The target is a bacterial protein with a thioredoxin-like fold, possibly shown as a single domain: MKIEVLGPGCKRCDQLYDNVKSAILGDEGATGIHLEKINDIHYFAKMGVFMTPGLIINGKTVSAGKVLSVEEIKAKIKENL

The starting binder is an antibody Fv: VH: QVQLQESGPGLVAPSQSLSITCTVSGFSLTNNYLNWVRQPPGKGLEWLGMILPDGTTKYNSALKSRLSISKDNSKSQVFLKMNSLHTDDTARYYCARFNFYALDYWGQGTTLTVSS VL: DIVLTQSPASLSASVGETVTITCRASGNDSDNFAWYQQKQGKSPQLLVYYIDDLEDGVPSRFSGSGSGTQYSLKINSLQPDDFGSYYCQHMDGGTITFGGGTKLEIK

Modelled complex:
């Protein structure tokens, strides 16, 4: 599973990244999750992300313009397994 | 430094077409979203549409049938075209840059008067 | 499409007062909410983005707040330079919507 956090480096983008890290932390099944920050405006446009932060799971945009809670992120990960 | 400047015809007759140019400097149109916003005299702001780095456009649904936004990346210019003008289209027209949160840089705007 | 209802439409206040301008959204599925100041004869300027983040160079006496469908801009200790018009803005799915504006005038 590949998870990407899209943003130009704002505080909200960093908070979403930290929340994703917390959502996968301590889960032994999470060793297959690759988490990456992306600051590439062309990729934002390619993925249809008009509003940051963006959350991409396995190449699918699952959220844009929101700082999801740890619980919301866990639900999104589960929906995309 | 980031700058945006609009230029247009000033006065146009009803039923004709508008063409306004936004010339930008200090950033690249291949890396930035550009928006058009208008403001009728004494009234509020109305978003018209945007053009993405790849040339994809989004429009205000109420005006979409009359609007066309295009750009020339090599000239650092974005174009707004509007057909079938009415007197209600009299406004100051702005271009503005979107930074994924908000419109962070605005031009000074150019006034269009639609009158016989 | 989201409708933004901004209130009050006009407001008179004195230097040193604190004022609050509100914006109600008909719905909301993003945190991309911003406030702009427009001084007489000038272009709009970004004040607040992402609900409560101040743009660089904006005085700390400005603050944004809100959640769900209710948002506010608060201006503490009004200065002469603060008089003008204020607009809220929401972005949803690549569509931008502005509130109707609030004209803030010196009493």
């Amino acid at each position: 599973m590949k998870i990407e956090v899209l943003g130009p480096g704002c505080k909200r983008c960093d908070q979403l990244y930290d929340n994703v890290k917390s959502a996968i932390l301590g889960d032994e099944g999470a060793t297959g999750i690759h988490l990456e920050k992306i600051n590439d405006i062309h990729y934002f446009a390619k993925m249809g992300v008009f509003m940051t932060p963006g959350l991409i799971i396995n190449g699918k945009t699952v959220s844009a313009g929101k700082v999801l809670s740890v619980e919301e992120i866990k639900a999104k990960i589960k929906e995309n397994l | 430094q980031v700058q945006l400047q609009e230029s247009g015809p000033g006065l146009v007759a009803p039923s004709q077409s508008l063409s306004i140019t936004c010339t930008v400097s200090g950033f690249s149109l291949t890396n930035n979203y550009l928006n058009w916003v208008r403001q009728p005299p004494g009234k509020g702001l109305e978003w018209l549409g945007m053009i993405l780095p790849d040339g994809t456009t989004k429009y205000n649904s109420a005006l979409k049938s009359r609007l066309s936004i295009s750009k020339d990346n090599s000239k650092s210019q974005v174009f707004l075209k509007m057909n079938s003008l009415h007197t209600d289209d009299t406004a100051r027209y702005y271009c503005a840059r979107f930074n994924f949160y908000a419109l962070d840089y605005w031009g000074q705007g150019t006034t269009l008067t639609v009158s016989s | 499409d989201i409708v933004l209802t901004q209130s009050p439409a006009s407001l008179s206040a004195s230097v040193g007062e604190t004022v609050t301008i509100t914006c109600r959204a008909s719905g909301n599925d993003s945190d991309n909410f911003a406030w702009y100041q427009q001084k007489q004869g000038k272009s709009p300027q970004l004040l607040v983005y992402y609900i409560d983040d101040l743009e660089d160079g904006v005085p700390s006496r400005f603050s944004g707040s809100g959640s769900g469908t209710q948002y506010s801009l608060k201006i503490n200790s009004l200065q002469p330079d603060d008089f003008g018009s204020y607009y809220c803005q929401h972005m949803d799915g690549g569509t931008i919507t502005f509130g109707g504006g609030t004209k803030l005038e010196i009493k």

Numbering is sequential along each chain, and antibody residues are marked VH or VL. In the starting model, VH reaches the target's helical Ile41, His42 and Phe44 and the loop from Val49 to Thr52. VL shares that loop at Met51 and extends to Pro53, helical Arg12 and a second loop, Gly65 to Val67.

All structures and binding effects here are predictions from modelled interfaces, not measurements. Each candidate is built on the running best and compared with it.

## Candidate 1: VH T30L, VH F100V and VL M91Y

VH Thr30 hydrogen-bonds through its backbone to target His42. VH Phe100 rests against target Ile41, Phe44 and Thr52, also bonding to Thr52 backbone to backbone, while VL Met91 meets target Met51. Introduced together, these mutations compromise predicted affinity.

The variant has no dependable modelled pose. Valine may leave the ring's hydrophobic site underfilled, but the three effects cannot be separated.

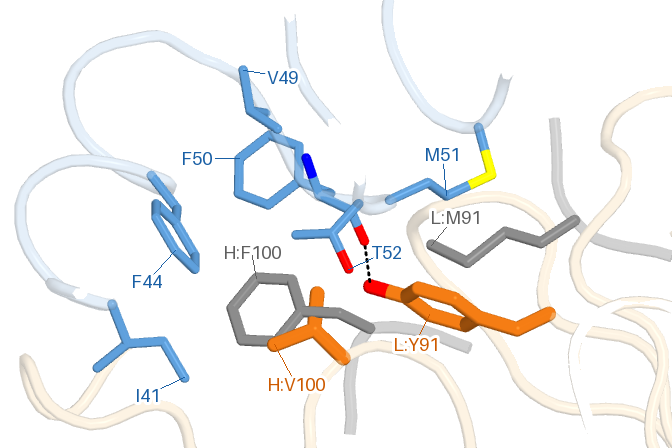
VH F100V and VL M91Y near target Ile41, Phe44, Met51 and Thr52, with old side chains gray, new ones orange and target residues blue. These views use one predicted model apiece and draw its polar contacts as dashes; the text goes by what most predictions agree on, which may be fewer bonds.

## Candidate 2: VH Y101K and VL D52W

VH Tyr101 lies against target Pro8, and VL Asp52 forms a salt bridge with target Arg12. Should both be mutated this way, recognition is predicted to deteriorate.

The binding geometry becomes uncertain. Tryptophan cannot form the salt bridge and lysine offers proline no flat ring, so either could be responsible.

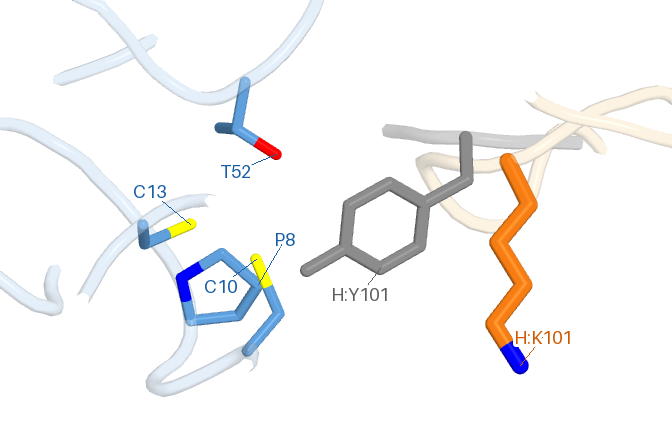
VH Y101K with target Pro8, Cys10, Cys13 and Thr52.

## Candidate 3: VH F100L, VH Y101N and VL D53N

VH Phe100 covers target Ile41, Phe44 and Thr52, VH Tyr101 touches Pro8, and VL Asp53 pairs with Arg12. For this variant, computed affinity falls relative to the running best.

No reliable complex emerges. Two aromatic rings and a complementary charge disappear at once, and any of these losses may matter.

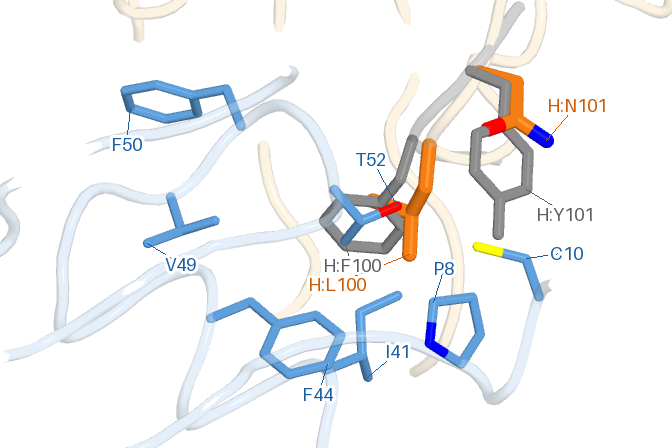
VH F100L and Y101N with target Pro8, Ile41, Phe44 and Thr52.

## Candidate 4: VL D29G

VL Asp29, in CDR-L1, only grazes target Lys66. Introduced into the binder, D29G gives a weaker predicted affinity.

The model cannot place this variant with confidence, which so faint a contact hardly explains. The acid may attract Lys66 at a distance or help hold the loop's shape.

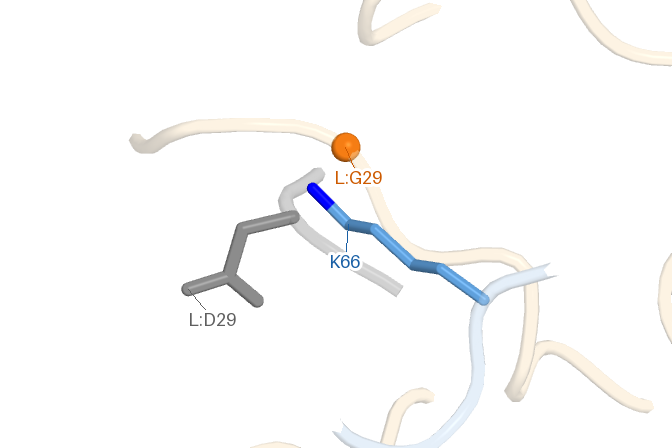
VL D29G beside target Lys66.

## Candidate 5: VH L52T and VL F33L

VH Leu52 leans on target Phe50, whereas VL Phe33 has no lasting target contact. With both mutations made, recognition is expected to continue essentially unaltered.

The shorter VH Thr52 just brushes Phe50, and VL Leu33 also lacks a stable contact. Other VH residues surround Phe50, which may make the leucine dispensable.

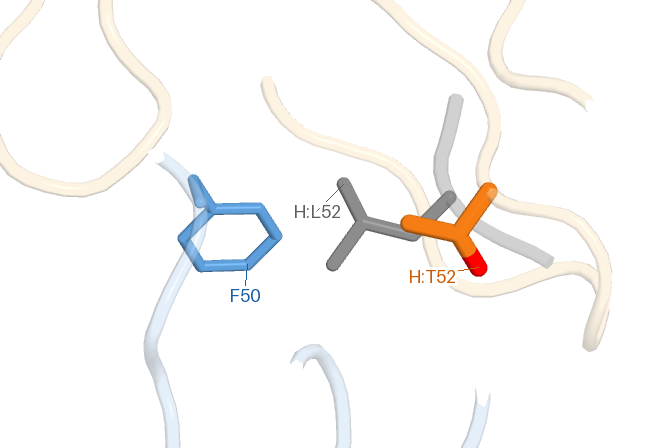
VH L52T beside target Phe50.

## Candidate 6: VH N31W

VH Asn31 hydrogen-bonds to target His42. For the N31W variant, predicted affinity stays level.

The tryptophan gives up that bond and lies against target Ile41 and His42. The added nonpolar contact seems roughly to repay the lost polar one.

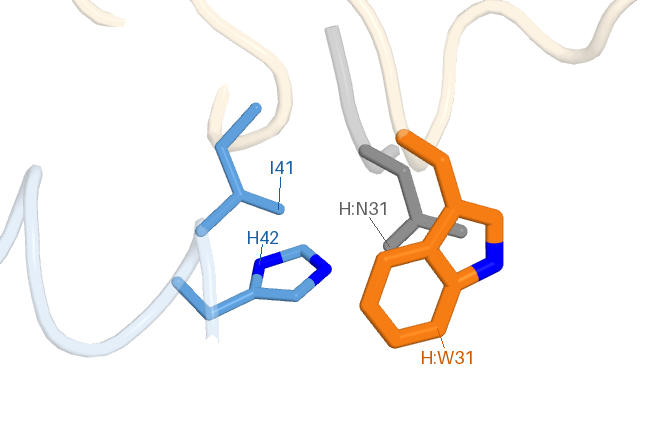
VH N31W with target Ile41 and His42.

## Candidate 7: VL Y50R

VL Tyr50, in CDR-L2, sits against target Arg12 and Pro53. Introducing Y50R compromises modelled affinity.

No trustworthy pose remains. An aromatic face suits both proline and the flat end of arginine, so its removal is a likely cause. A positive charge beside Arg12 may add repulsion.

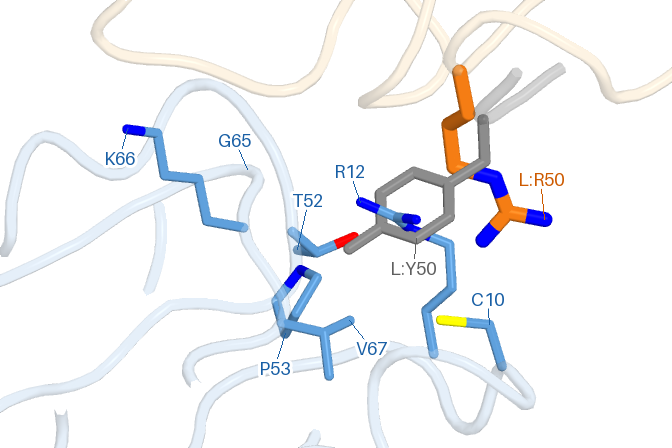
VL Y50R with target Cys10, Arg12, Thr52 and Pro53.

## Candidate 8: VL S30R and VL D53F

VL Ser30 nestles against target Met51 and Gly65, and VL Asp53 makes a salt bridge to Arg12. Should these mutations be made, predicted recognition deteriorates.

The docking is unresolved. The pair removes an acid and adds a base opposite a surface bearing Arg12 and Lys66, plausibly spoiling the charge match, though neither is tested alone.

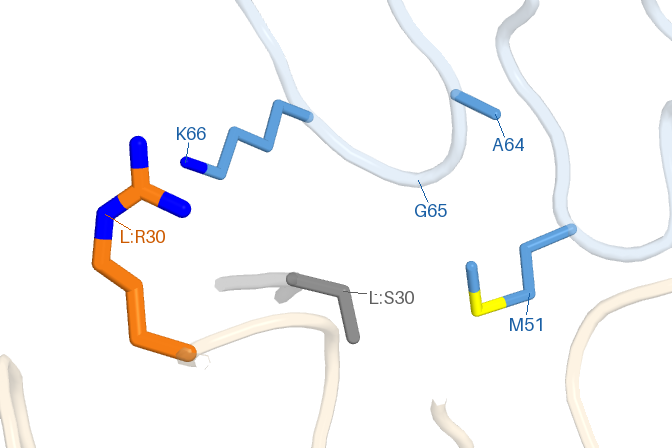
VL S30R, laid onto the earlier design's pose, with target Met51, Ala64, Gly65 and Lys66.

## Candidate 9: VH Y33K and VL D29H

VH Tyr33 hydrogen-bonds to the backbone of target Val49 and contacts Phe50, while VL Asp29 skims Lys66. For this pair, computed affinity drops.

The model again finds no convincing arrangement. Losing the ring beside Phe50 may hurt, but Candidate 4 suggests that replacing VL Asp29 could be enough.

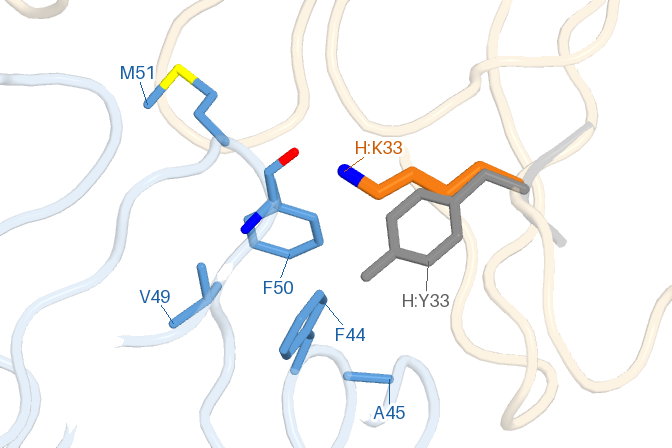
VH Y33K, laid onto the earlier design's pose, with target Phe44, Ala45, Val49 and Phe50.

## Candidate 10: VL S30Y and VL Y50I

VL Ser30 touches target Met51 and Gly65, and VL Tyr50 lies along Arg12 and Pro53. Introduced together, the mutations lower predicted affinity.

The pose is too uncertain to read contacts from. As in Candidate 7, VL position 50 loses its ring, while a tyrosine at VL position 30 may be too bulky.

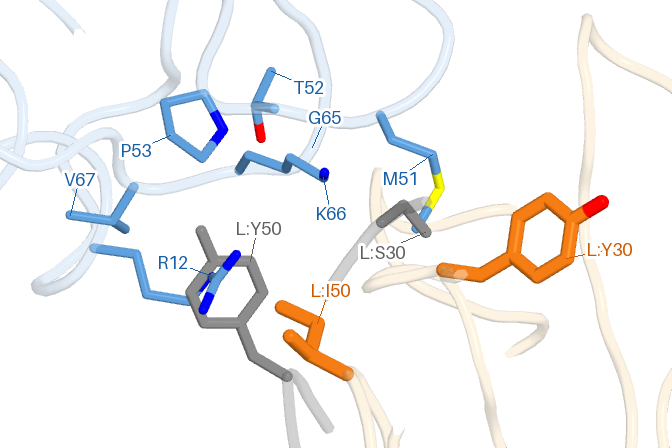
VL Y50I and S30Y with target Arg12, Met51, Pro53 and Gly65.

## Candidate 11: VL N32V

VL Asn32, in CDR-L1, abuts target Met51. Should N32V be made, recognition is predicted to improve, and this becomes the running best.

Valine keeps the Met51 contact and also reaches target Gly65. A compact nonpolar group probably suits methionine better than an amide, which is costly to strip of water.

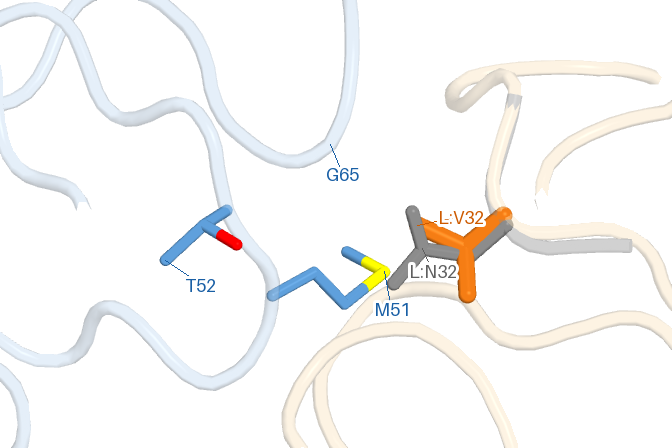
VL N32V with target Met51, Thr52 and Gly65.

## Candidate 12: VL N28Y

VL Asn28 makes only glancing contact with target Lys66. For the N28Y variant, predicted affinity rises, so the mutation is carried forward.

Tyrosine touches Lys66 just as lightly, so its own contacts do not explain the gain. Nearby VL Asp31 acquires a salt bridge with target Arg12, suggesting an indirect effect on how CDR-L1 sits.

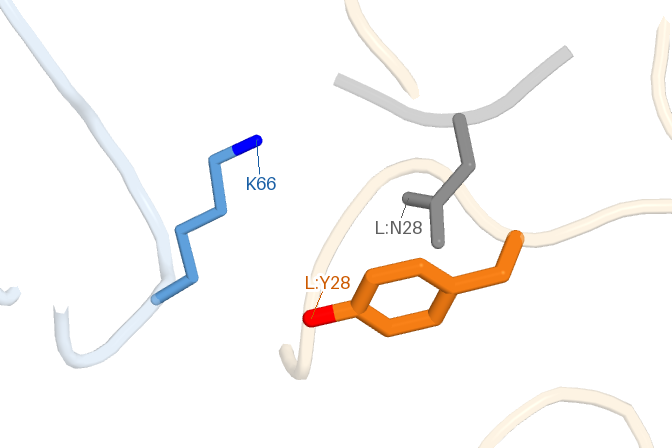
VL N28Y beside target Lys66.

## Candidate 13: VH P53V, D54N and F98Y

VH Pro53 rests on target Ala45, VH Asp54 has no persistent contact, and VH Phe98 brushes target Phe50. Introduced together, these mutations improve computed affinity, and all three are kept.

VH Val53 now meets Ile41 and His42, VH Asn54 contacts Ala45, and VH Tyr98 hydrogen-bonds to the Phe50 backbone, presumably through its new hydroxyl. VH Met50 gains contact with Phe50 and VH Leu52 with Ala45, while VH Tyr33 leaves Phe50. The bond to His42 passes from VH Asn31 to the VH Thr30 backbone. VH seems to resettle against the helix, and no single mutation can take the credit.

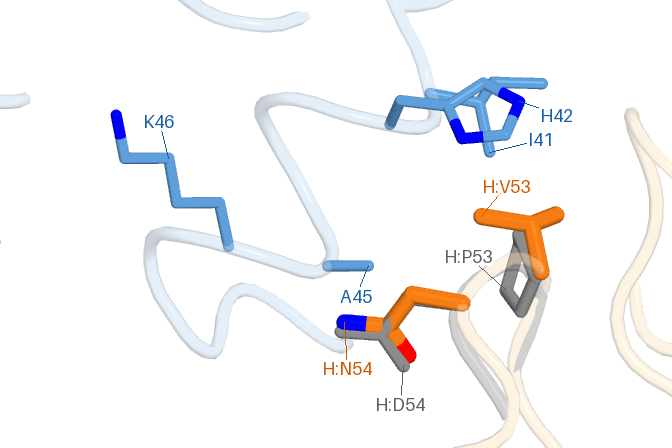
VH P53V and D54N, with the old binder laid onto the new pose, near target Ile41, His42, Ala45 and Lys46.

## Candidate 14: VH Y98K

VH Tyr98 hydrogen-bonds to the backbone of target Phe50. Should Y98K be made, predicted recognition continues much as before, and tyrosine stays.

Lysine keeps that bond and also lies against Phe50. VH Tyr33 regains Phe50 and its bond to the Val49 backbone, but VH Leu52 and Lys58 lose Phe50. These exchanges may cancel out.

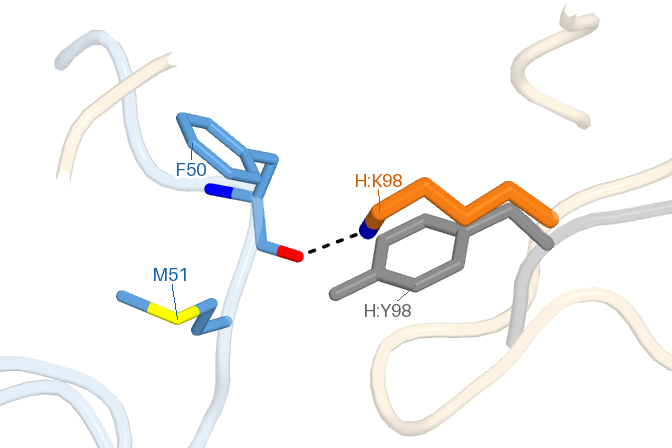
VH Y98K with target Phe50 and Met51.

## Candidate 15: VH K58P

VH Lys58 flanks target Phe50. For the K58P variant, modelled affinity holds level, and the mutation is not adopted.

Proline still contacts Phe50, suggesting that this position supplies hydrocarbon surface more than charge. VL Tyr50 loses hydrogen bonds to the backbone of target Gly65 and Lys66 at no evident net cost.

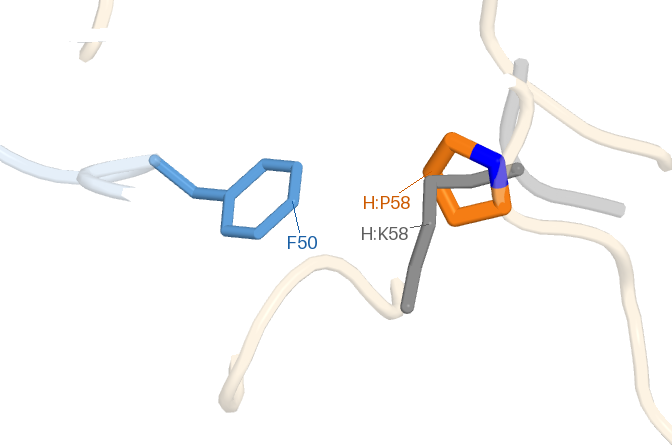
VH K58P beside target Phe50.

## Candidate 16: VH L52T and VL S30N

VH Leu52 now touches target Ala45 and Phe50, while VL Ser30 contacts Met51 and Gly65. Introduced as a pair, the mutations improve predicted affinity and give a new running best.

VH Thr52 retains only Phe50, and VL Asn30 keeps serine's partners. Elsewhere, VH Tyr33 returns to Phe50 and VH Phe100 regains its backbone bond with target Thr52. VL Tyr50 takes over target Cys10 from VH Tyr101 and loses its bonds to Gly65 and Lys66.

The gain may come from this wider adjustment. L52T was part of a neutral pair in Candidate 5, but the background has changed, so neither mutation can be singled out.

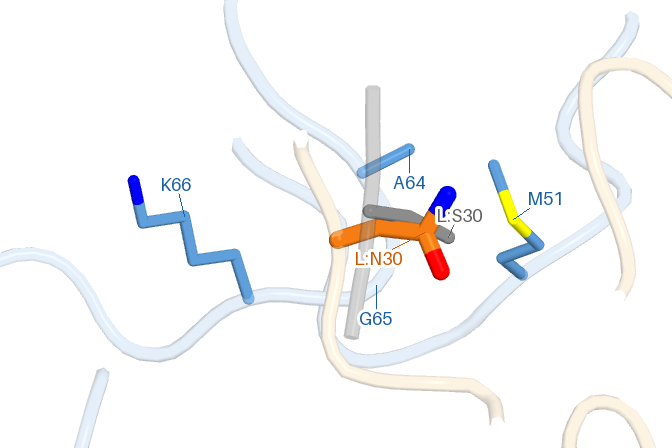
VL S30N with target Met51, Ala64, Gly65 and Lys66.

## Candidate 17: VH Y98K

In the updated running best, VH Tyr98 still bonds to the target Phe50 backbone. Should Y98K be made here, recognition is predicted to deteriorate.

Lysine preserves the bond but lacks the extra Phe50 contact seen in Candidate 14. VH Asn54 loses target Ala45, while VH Phe100 gains Met51. The bond alone is apparently insufficient, and a mutation tolerated in one background can be costly in another.

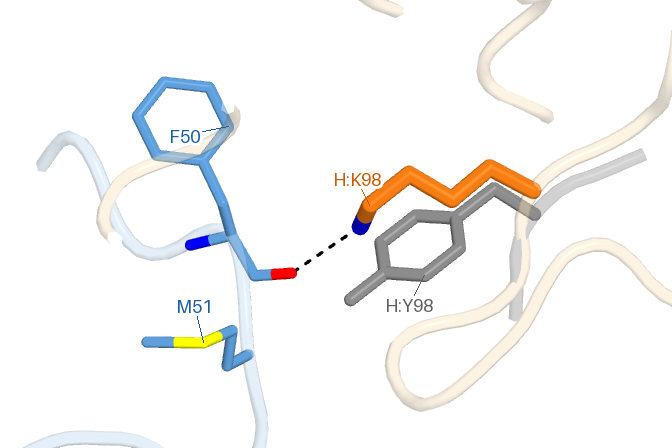
VH Y98K with target Phe50 and Met51.

## Candidate 18: VL G93R

VL Gly93, in CDR-L3, sits at the fringe of target Phe50 and Met51. For the G93R variant, computed affinity stays about level, so glycine remains.

Arginine makes equally faint contact, perhaps because it points toward solvent. VH Thr52 loses touch with Phe50 without apparent penalty.

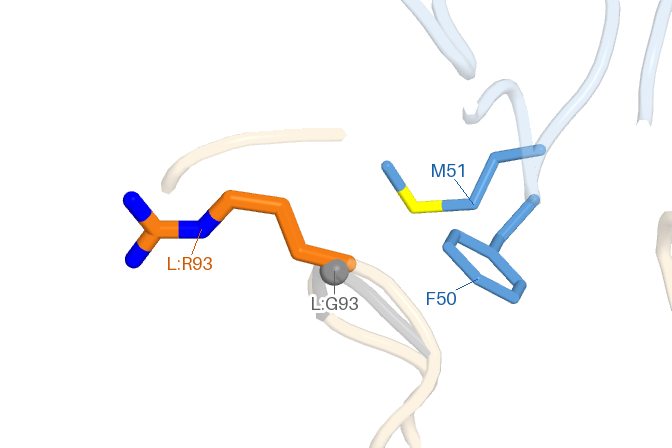
VL G93R with target Phe50 and Met51.

## The final design and what the target favors

Candidate 16 is the overall best, with a confidently modelled interface and predicted binding far better than the start. It carries VH L52T, P53V, D54N and F98Y, and VL N28Y, S30N and N32V.

Its sequence is: VH: QVQLQESGPGLVAPSQSLSITCTVSGFSLTNNYLNWVRQPPGKGLEWLGMITVNGTTKYNSALKSRLSISKDNSKSQVFLKMNSLHTDDTARYYCARYNFYALDYWGQGTTLTVSS VL: DIVLTQSPASLSASVGETVTITCRASGYDNDVFAWYQQKQGKSPQLLVYYIDDLEDGVPSRFSGSGSGTQYSLKINSLQPDDFGSYYCQHMDGGTITFGGGTKLEIK

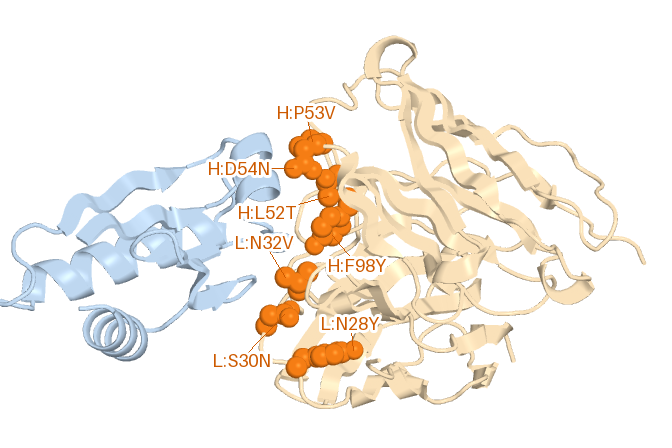
The whole final complex, with the target pale blue, the binder pale orange and side chains that differ from the start as orange spheres.

The predictions favor nonpolar cover for the target's central loop. VH Tyr33, Met50, Thr52, Lys58 and Phe100 surround Phe50, while VL Val32 and Met91 meet Met51. VH Phe100 also spans target Ile41, Phe44 and Thr52, and VH Val53 and Asn54 line the helix. Tyrosine is the preferred hydrogen-bond donor at VH position 98, and the compact VL Asn30 fits beside target Gly65.

On the target's basic side, the models favor acids: VL Asp31, Asp52 and Asp53 for Arg12, and VL Asp29 for Lys66. They also favor an aromatic VL Tyr50, lying against target Cys10, Arg12, Thr52 and Pro53. VH positions 31 and 58 and VL position 93 appear more tolerant.

The clearest changes to avoid are replacing VL Asp29 or Tyr50. Removing other acids, putting large residues at VL position 30, or losing the rings at VH positions 33, 100 and 101 also accompanies weaker predicted binding, though only in combinations that leave the individual causes uncertain.